Student: The target is a response regulator from Agathobacter, and the binder is a nanobody.

Target sequence: MRVLNIEDDTFKHNDICKALSGCGIKDIEWSNNLADGWKQIKNSIDSNNPYDLIITDMYYPDEPGGREEQSGDVLIDRVIKNKITIPVILCSSVNLKYPEIYGCVYYSRERNWEADMQKLVNSLVAG

Starting nanobody, the first template: DVQLQASGGGSVQAGGSLRLSCVASQNPSSLFSIGWYRQVPGSQRERVALIIRDVTAYAGSVEGRFTISRDNAKNSIYLQMNNLKPEDSAVYYCRAVRGTSYWGQGTQVTVSS

Predicted complex (target, then binder):
């Protein structure tokens, strides 16, 4: 299973990798901005080796080296509008629910967000 | 292309209310994410309120005081601001997402103590 995680916080990225390792997933690519993340998604499709899962935060820069922006909703809109069928999980400290994407995880270091993430990922692997 | 035009700013005393309006060139139901942001000179824009589909979210500093809404028939997005405080003084911008971000021009809100 190839996973792309779009996240600008190194500690949160490592936490997500650890949670996915608990599901037996080790092929995790990382982008820290919208422009690169979107390019990686398109390149994966164009090379006929698409990601199996996209995990995105709500807040990360729109360009490399840029200031943090609300970019996750732009990414999700592009995935939907371009009819990209790769499952998307929003993993964010903003507790939002979208029926249009595969799942949402409310990330907080004071709760067991890992169980929520692993449940969603295990359902994909089982299917 | 989405064009946004914000209005309704002005001066008010602390504890007062204002209603901001943003007219979109397209029906807001076709926009993925719509919201209000604010900026004081020398600072970055901060999120105030947003609607993503039918889900709303607010900055903690305005929760319980501000309400975002939309009227699709009027191509309009609103921010009702109650119990205003001097720290709410800023230029307010509306934003919409349709493949990329589109921004309205700002409208000034000034709250005097």
């Amino acid at each position: 299973m190839r996973v792309l995680n779009i996240e600008d916080d190194t500690f949160k990225h490592n936490d997500i990798c650890k949670a996915l390792s608990g599901c037996g997933i080790k092929d995790i690519e990382w982008s820290n901005n919208l422009a690169d993340g979107w390019k990686q998604i398109k390149n994966s499709i164009d090379s006929n080796n698409p990601y199996d899962l996209i995990i995105t935060d709500m807040y990360y820069p729109d360009e490399p080296g840029g200031r943090e922006e609300q970019s996750g909703d732009v990414l999700i809109d592009r995935v939907i509008k371009n009819k990209i069928t790769i499952p998307v999980i929003l993993c964010s400290s903003v507790n939002l629910k979208y029926p249009e994407i595969y799942g949402c995880v409310y990330y907080s270091r004071e709760r067991n967000w890992e169980a929520d993430m692993q449940k969603l990922v295990n359902s994909l692997v089982a299917g | 292309d989405v064009q946004l035009q914000a209005s309704g700013g002005g001066s008010v005393q602390a504890g007062g209310s204002l209603r901001l309006s943003c007219v979109a060139s397209q029906n807001p139901s076709s926009l993925f994410s719509i919201g209000w942001y604010r900026q004081v000179p020398g600072s970055q824009r901060e999120r105030v309120a947003l609607i993503i589909r039918d889900v709303t979210a607010y900055a903690g500093s305005v929760e319980g005081r501000f309400t975002i809404s939309r009227d699709n028939a009027k191509n309009s997005i609103y921010l009702q601001m109650n119990n205003l405080k001097p720290e709410d003084s800023a230029v307010y911008y509306c934003r919409a997402v349709r493949g990329t971000s589109y921004w309205g021009q700002g409208t000034q809100v000034t709250v005097s103590s």

A structure prediction model generates every complex and every binding outcome discussed here; none of it is measured. Counting residues straight along each chain, not by an antibody scheme, what does p.Arg95His do in CDR3?

Tutor: The modelled interface deteriorates, so the template stays as it is. In the template, the binder's Arg95 forms a salt bridge with the target's Asp73, and its side chain hydrogen-bonds to the backbone of the target's Gln70. With His95, the model settles on no placement it can trust, so there are no new contacts to read. A likely reason is that histidine is shorter and only partly charged, which makes it a weaker partner for an aspartate.

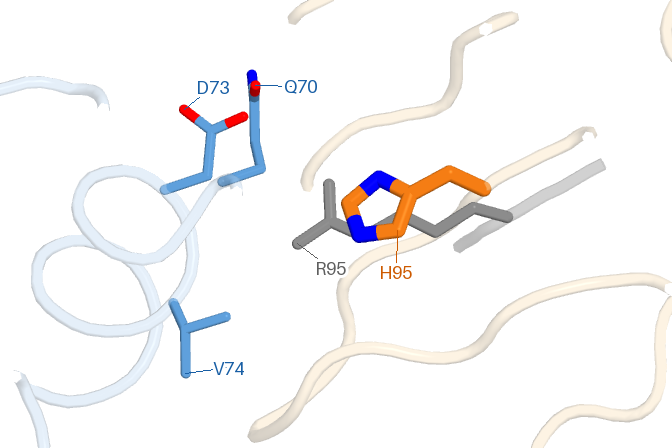
Close-up of p.Arg95His, with the old side chain in gray, the new one in orange and the target's Gln70, Asp73 and Val74 in blue. Only one of the repeated predictions is pictured each time, with dashes for its possible hydrogen bonds; the discussion ignores those that don't recur across predictions.

Student: Next is p.Ser101Asp, also in CDR3. What happens when that small polar residue becomes acidic?

Tutor: The mutant shows a predicted loss, and the template is kept. Ser101 makes only slight contact with the target's Val74, so there is little to lose in direct contacts. Even so, the model finds no reliable pose for the Asp101 mutant. Perhaps the added negative charge is unwelcome near a stretch of the target that already carries Asp73 and Asp77.

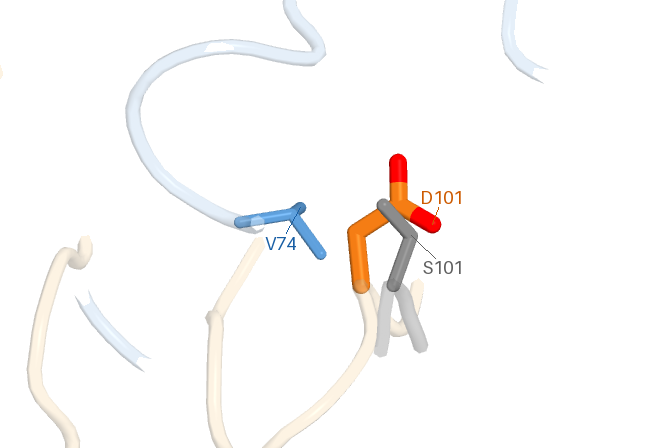
Close-up of p.Ser101Asp beside the target's Val74.

Student: In CDR2, what about p.Leu50Lys, which swaps a greasy side chain for a charged one?

Tutor: Predicted binding gets worse, and Leu50 stays. In the template, this leucine just grazes the target's Gln70. The lysine mutant has no dependable pose, so any new partner for Lys50 is unknown. One inference is that the position suits a nonpolar side chain better than a charged one.

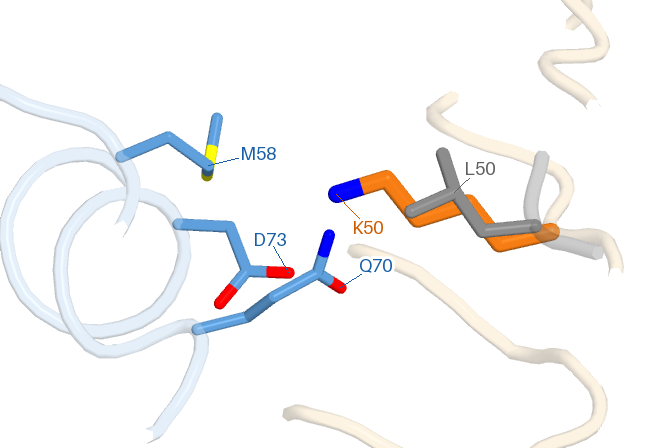
Close-up of p.Leu50Lys near the target's Met58, Gln70 and Asp73.

Student: And p.Ile34Met, in CDR1? Both side chains are hydrophobic.

Tutor: The modelled interface holds level, neither better nor worse, so the mutation is not carried forward. Neither Ile34 nor Met34 has a lasting contact with the target, which fits a neutral result. One thing changes elsewhere: the binder's Arg98 no longer sits close to the target's Lys81, a pairing of two positive charges. Losing that pairing brings no visible benefit here.

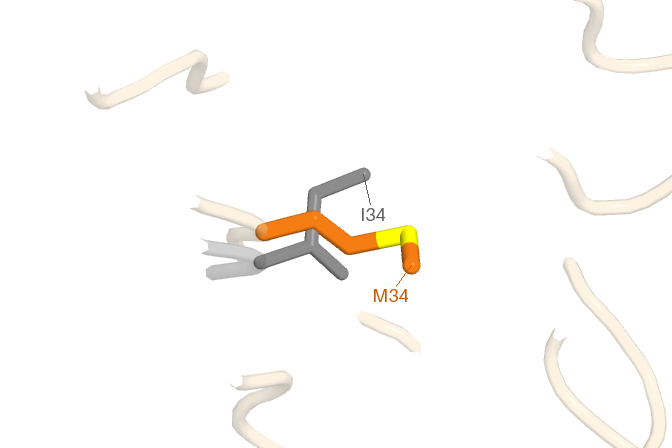
Close-up of p.Ile34Met, where no target residue is close enough to be drawn.

Student: Back in CDR3, how does p.Val97Phe fare with its larger, aromatic side chain?

Tutor: It deteriorates in the model, and the template is unchanged. Val97 nestles against the target's Asp73, Val74 and Asp77 on a helix. The Phe97 mutant has no pose worth trusting, so those contacts cannot be assumed to survive. The likely problem is size: phenylalanine may be too bulky for a place that valine fills.

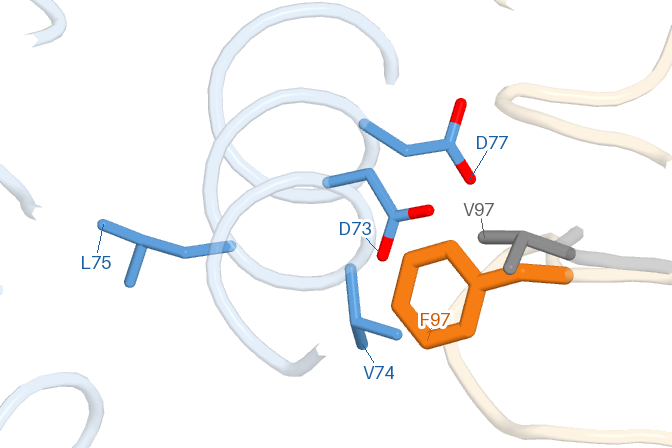
Close-up of p.Val97Phe, laid onto the earlier design's pose, with the target's Asp73, Val74, Leu75 and Asp77.

Student: Phe32 in CDR1 is already aromatic. What does p.Phe32Trp do?

Tutor: It brings a predicted loss, so Phe32 remains. In the template, Phe32 lies against the target's Asp73, Ile76, Asp77 and Ile80, covering one face of the helix. The tryptophan mutant gives no pose the model is sure of. Since tryptophan is also aromatic and largely nonpolar, its extra bulk is the more probable difficulty.

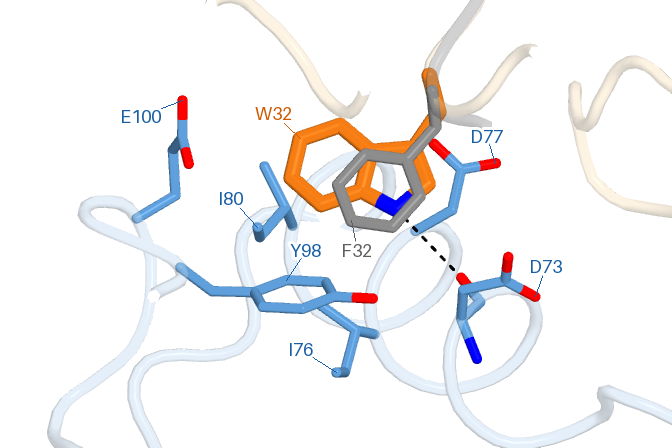
Close-up of p.Phe32Trp near the target's Asp73, Ile76, Asp77, Ile80, Tyr98 and Glu100.

Student: At the same position, what about the smaller, polar p.Phe32Asn?

Tutor: This mutant also ranks below the template, which carries on unchanged. The same four helix residues are at stake, and again the model cannot place the binder with confidence. Asparagine offers much less hydrophobic surface to the target's Ile76 and Ile80, which may be why it does poorly.

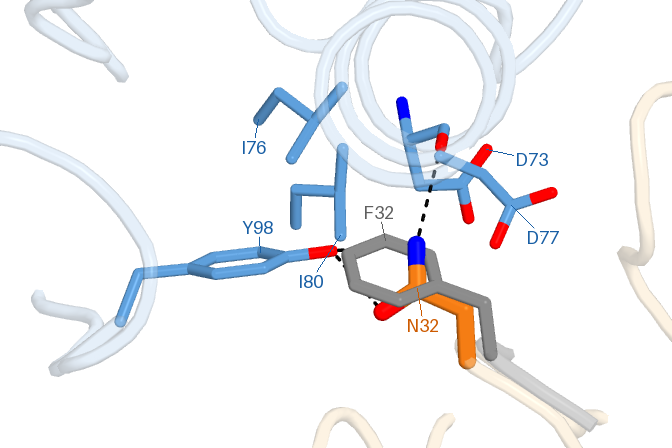
Close-up of p.Phe32Asn near the target's Asp73, Ile76, Asp77, Ile80 and Tyr98.

Student: Arg95 comes up again, this time as p.Arg95Pro. What is the result?

Tutor: The modelled interface deteriorates, and Arg95 is retained. Proline has neither a charge nor a polar side-chain group, so it cannot replace the salt bridge to the target's Asp73 or the side-chain hydrogen bond to the backbone of Gln70. No trustworthy pose emerges. With histidine also falling short, the inference is that this position needs a full positive charge.

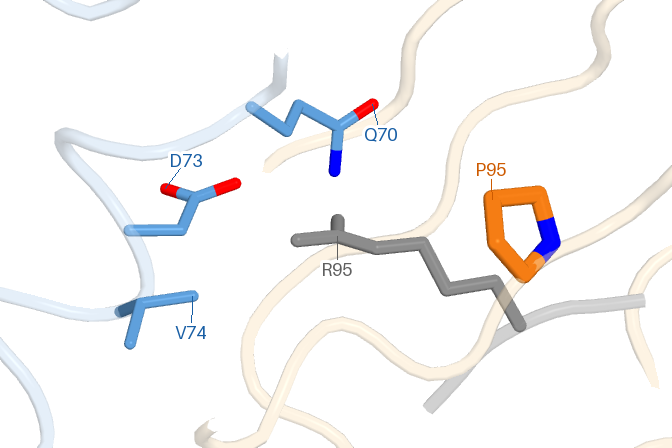
Close-up of p.Arg95Pro near the target's Gln70, Asp73 and Val74.

Student: Now p.Thr100Ser in CDR3, which removes just one methyl group. Does that matter?

Tutor: It does in the model: there is a clear predicted gain, and the Ser100 mutant becomes the new template. The contacts don't explain it. Thr100 and Ser100 both touch the target's Val74 and Arg78 only lightly. Elsewhere, the binder's Ser33 loses its hydrogen bond and its packing with the target's Asp73, and the binder's Arg47 loses a hydrogen bond to the target's Tyr59. The cause of the gain stays open.

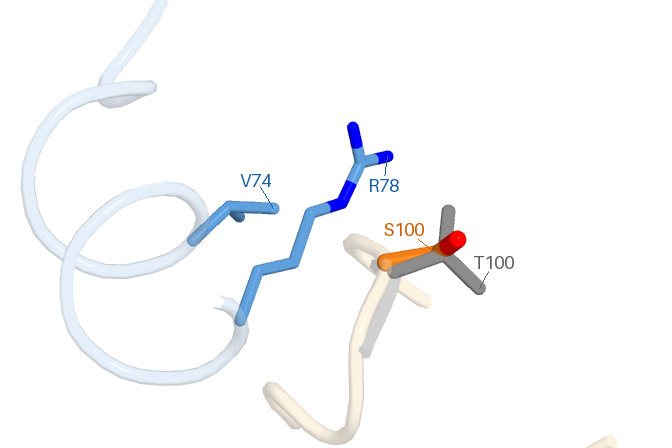
Close-up of p.Thr100Ser near the target's Val74 and Arg78.

Student: With Ser100 in the template, what does p.Ile52Phe do in CDR2?

Tutor: Predicted binding is essentially unchanged, so Ile52 is kept. Isoleucine and phenylalanine both rest against the target's Leu96 and Tyr98, which suggests that either hydrophobic side chain serves here. The binder's Arg98 again comes close to the target's Lys81, like charge facing like, without a visible penalty.

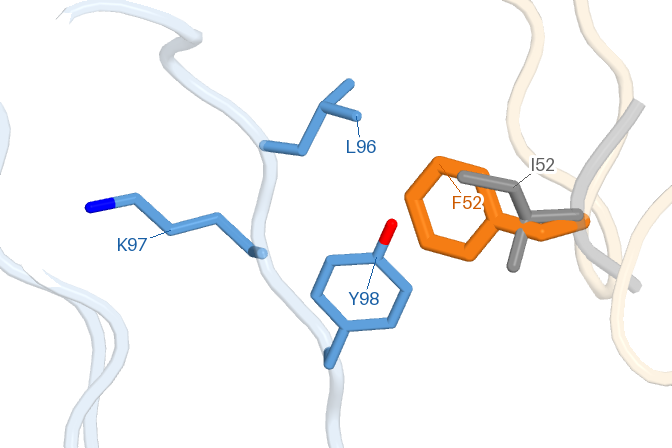
Close-up of p.Ile52Phe near the target's Leu96, Lys97 and Tyr98.

Student: Also in CDR2, how about p.Ala57Asp, a small nonpolar residue replaced by an acidic one?

Tutor: The modelled interface improves, and Asp57 joins Ser100 in the template. Ala57 only brushes the target's Leu96, while Asp57 packs against it more fully. The larger side chain probably accounts for that closer contact, though whether the contact drives the gain is uncertain. Arg98 of the binder also sits near the target's Lys81 in this mutant, which would not be expected to help.

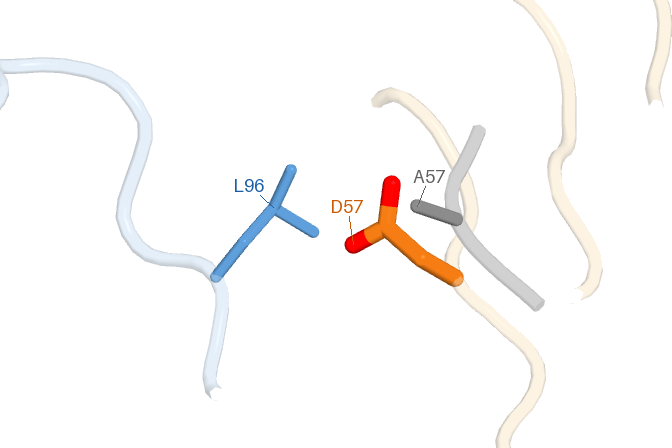
Close-up of p.Ala57Asp beside the target's Leu96.

Student: On this template, what about p.Phe32Pro?

Tutor: There is a large predicted loss, and the template stands. Phe32 now touches the target's Asp73, Ile76, Asp77 and Tyr98. The proline mutant has no pose that can be relied on. Proline is smaller and not aromatic, so it probably covers this surface poorly; its rigid ring may also disturb the loop.

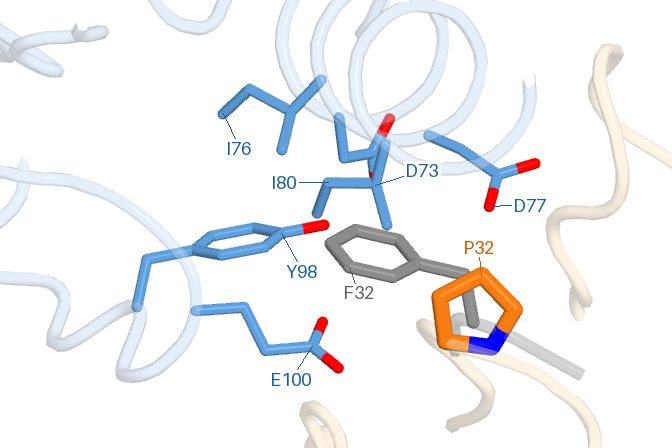
Close-up of p.Phe32Pro near the target's Asp73, Ile76, Asp77, Ile80, Tyr98 and Glu100.

Student: And p.Phe32Leu, which is hydrophobic but has no ring system?

Tutor: The mutant comes out about even with the template, and Phe32 is kept. Leu32 touches the same target residues as Phe32: Asp73, Ile76, Asp77 and Tyr98. The binder's Arg53 also gains packing on the target's Pro99, with no overall benefit. It seems that aromaticity isn't essential here, provided the side chain is hydrophobic and of suitable size.

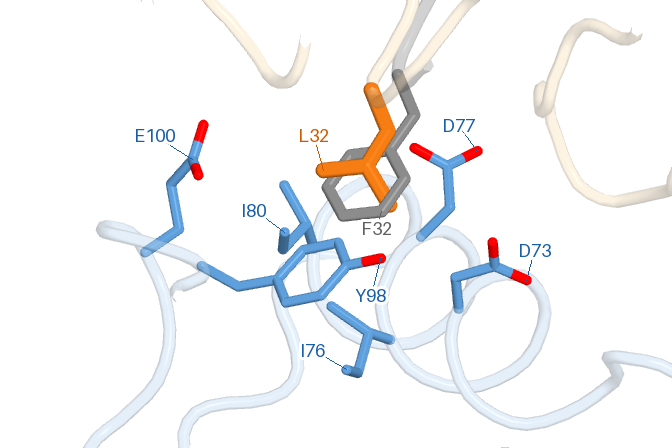
Close-up of p.Phe32Leu near the target's Asp73, Ile76, Asp77, Ile80, Tyr98 and Glu100.

Student: Position 97 again: what does p.Val97Met do, with a longer and more flexible side chain?

Tutor: Predicted binding drops sharply, and Val97 stays. The valine still packs on the target's Asp73, Val74 and Asp77, and the methionine mutant yields no secure pose. Methionine is hydrophobic, as phenylalanine is, so greasiness alone isn't enough. Both are larger than valine, which points to limited room.

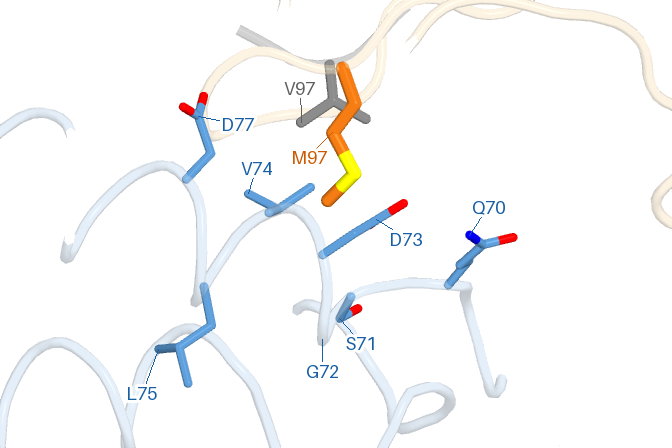
Close-up of p.Val97Met, laid onto the earlier design's pose, with target residues including Gln70, Asp73, Val74 and Asp77.

Student: p.Leu50Lys returns, now on a template with Ser100 and Asp57. Is the outcome any different?

Tutor: It is a large predicted loss this time, and the template is unchanged. Here the model does show contacts: Lys50 forms a salt bridge with the target's Asp73 and a hydrogen bond to the target's Tyr98, where Leu50 merely grazes Gln70. Those contacts look favorable, so they don't explain the result. The cost may lie in putting a charge where a nonpolar side chain sat.

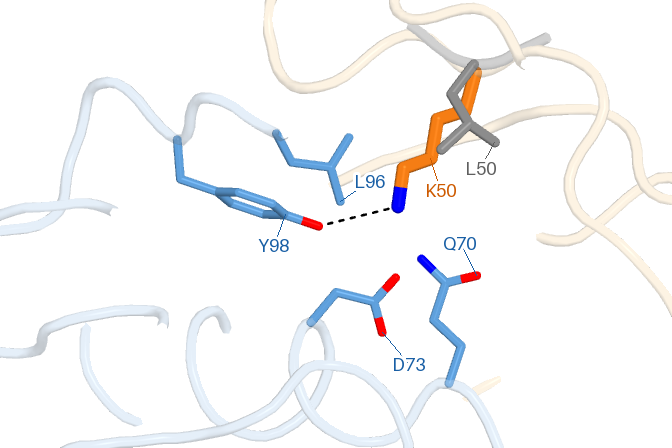
Close-up of p.Leu50Lys near the target's Gln70, Asp73, Leu96 and Tyr98.

Student: Then p.Arg98Tyr in CDR3, which trades a positive charge for an aromatic ring?

Tutor: The interface improves in the model, and Tyr98 enters the template. Arg98 sits close to the target's Lys81, two positive charges side by side; the binder's Tyr98 packs on that lysine instead. Replacing a like charge with an uncharged aromatic surface plausibly helps. Relief of repulsion may not be the whole story, since that pairing came and went in other mutants without a matching change in outcome.

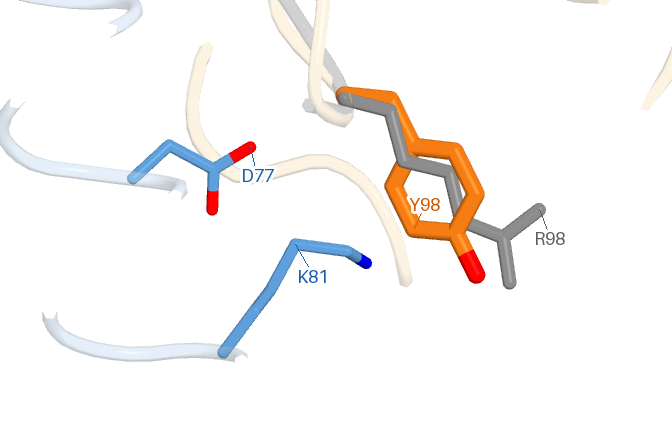
Close-up of p.Arg98Tyr near the target's Asp77 and Lys81.

Student: Which design is the overall best, and how does it compare with the start?

Tutor: It is the template carrying p.Ala57Asp/p.Arg98Tyr/p.Thr100Ser, with a large predicted gain over the starting nanobody. Each mutation gave a predicted gain when added singly.

Final nanobody: DVQLQASGGGSVQAGGSLRLSCVASQNPSSLFSIGWYRQVPGSQRERVALIIRDVTDYAGSVEGRFTISRDNAKNSIYLQMNNLKPEDSAVYYCRAVYGSSYWGQGTQVTVSS

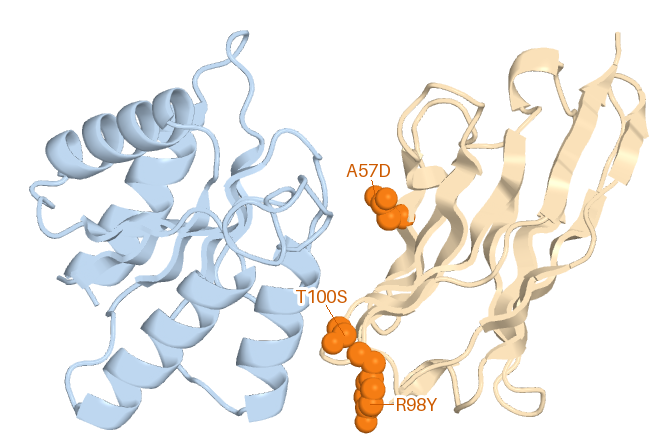
The whole final complex, with the target in pale blue, the binder in pale orange and the changed side chains as orange spheres.

Student: So what does this target want from a binder?

Tutor: The predictions favor a nanobody that grips the target's helix around Asp73 to Lys81 and the loop around Leu96 to Glu100. In CDR3, position 95 should keep arginine for Asp73 and the backbone of Gln70; histidine and proline both do worse. Position 97 favors compact valine over phenylalanine or methionine. Gly99 hydrogen-bonds through its own backbone to the target's Asp77 and Arg78, though no mutation tests it.

In CDR1, position 32 calls for a hydrophobic side chain of moderate size: phenylalanine and leucine perform alike, while tryptophan, asparagine and proline lose out. In CDR2, isoleucine or phenylalanine suits position 52 against Leu96 and Tyr98. Arg53 pairs with the target's Glu100, a sensible match of charges that is also untested.

Asp57 and Tyr98 are favored over the original alanine and arginine, with closer packing on Leu96 and Lys81 respectively. Ser100 is favored over threonine for reasons the contacts don't reveal. What to avoid is lysine at position 50, which loses on both templates even when it gains a salt bridge, and aspartate at position 101. An attractive new contact, then, doesn't guarantee a better predicted interface.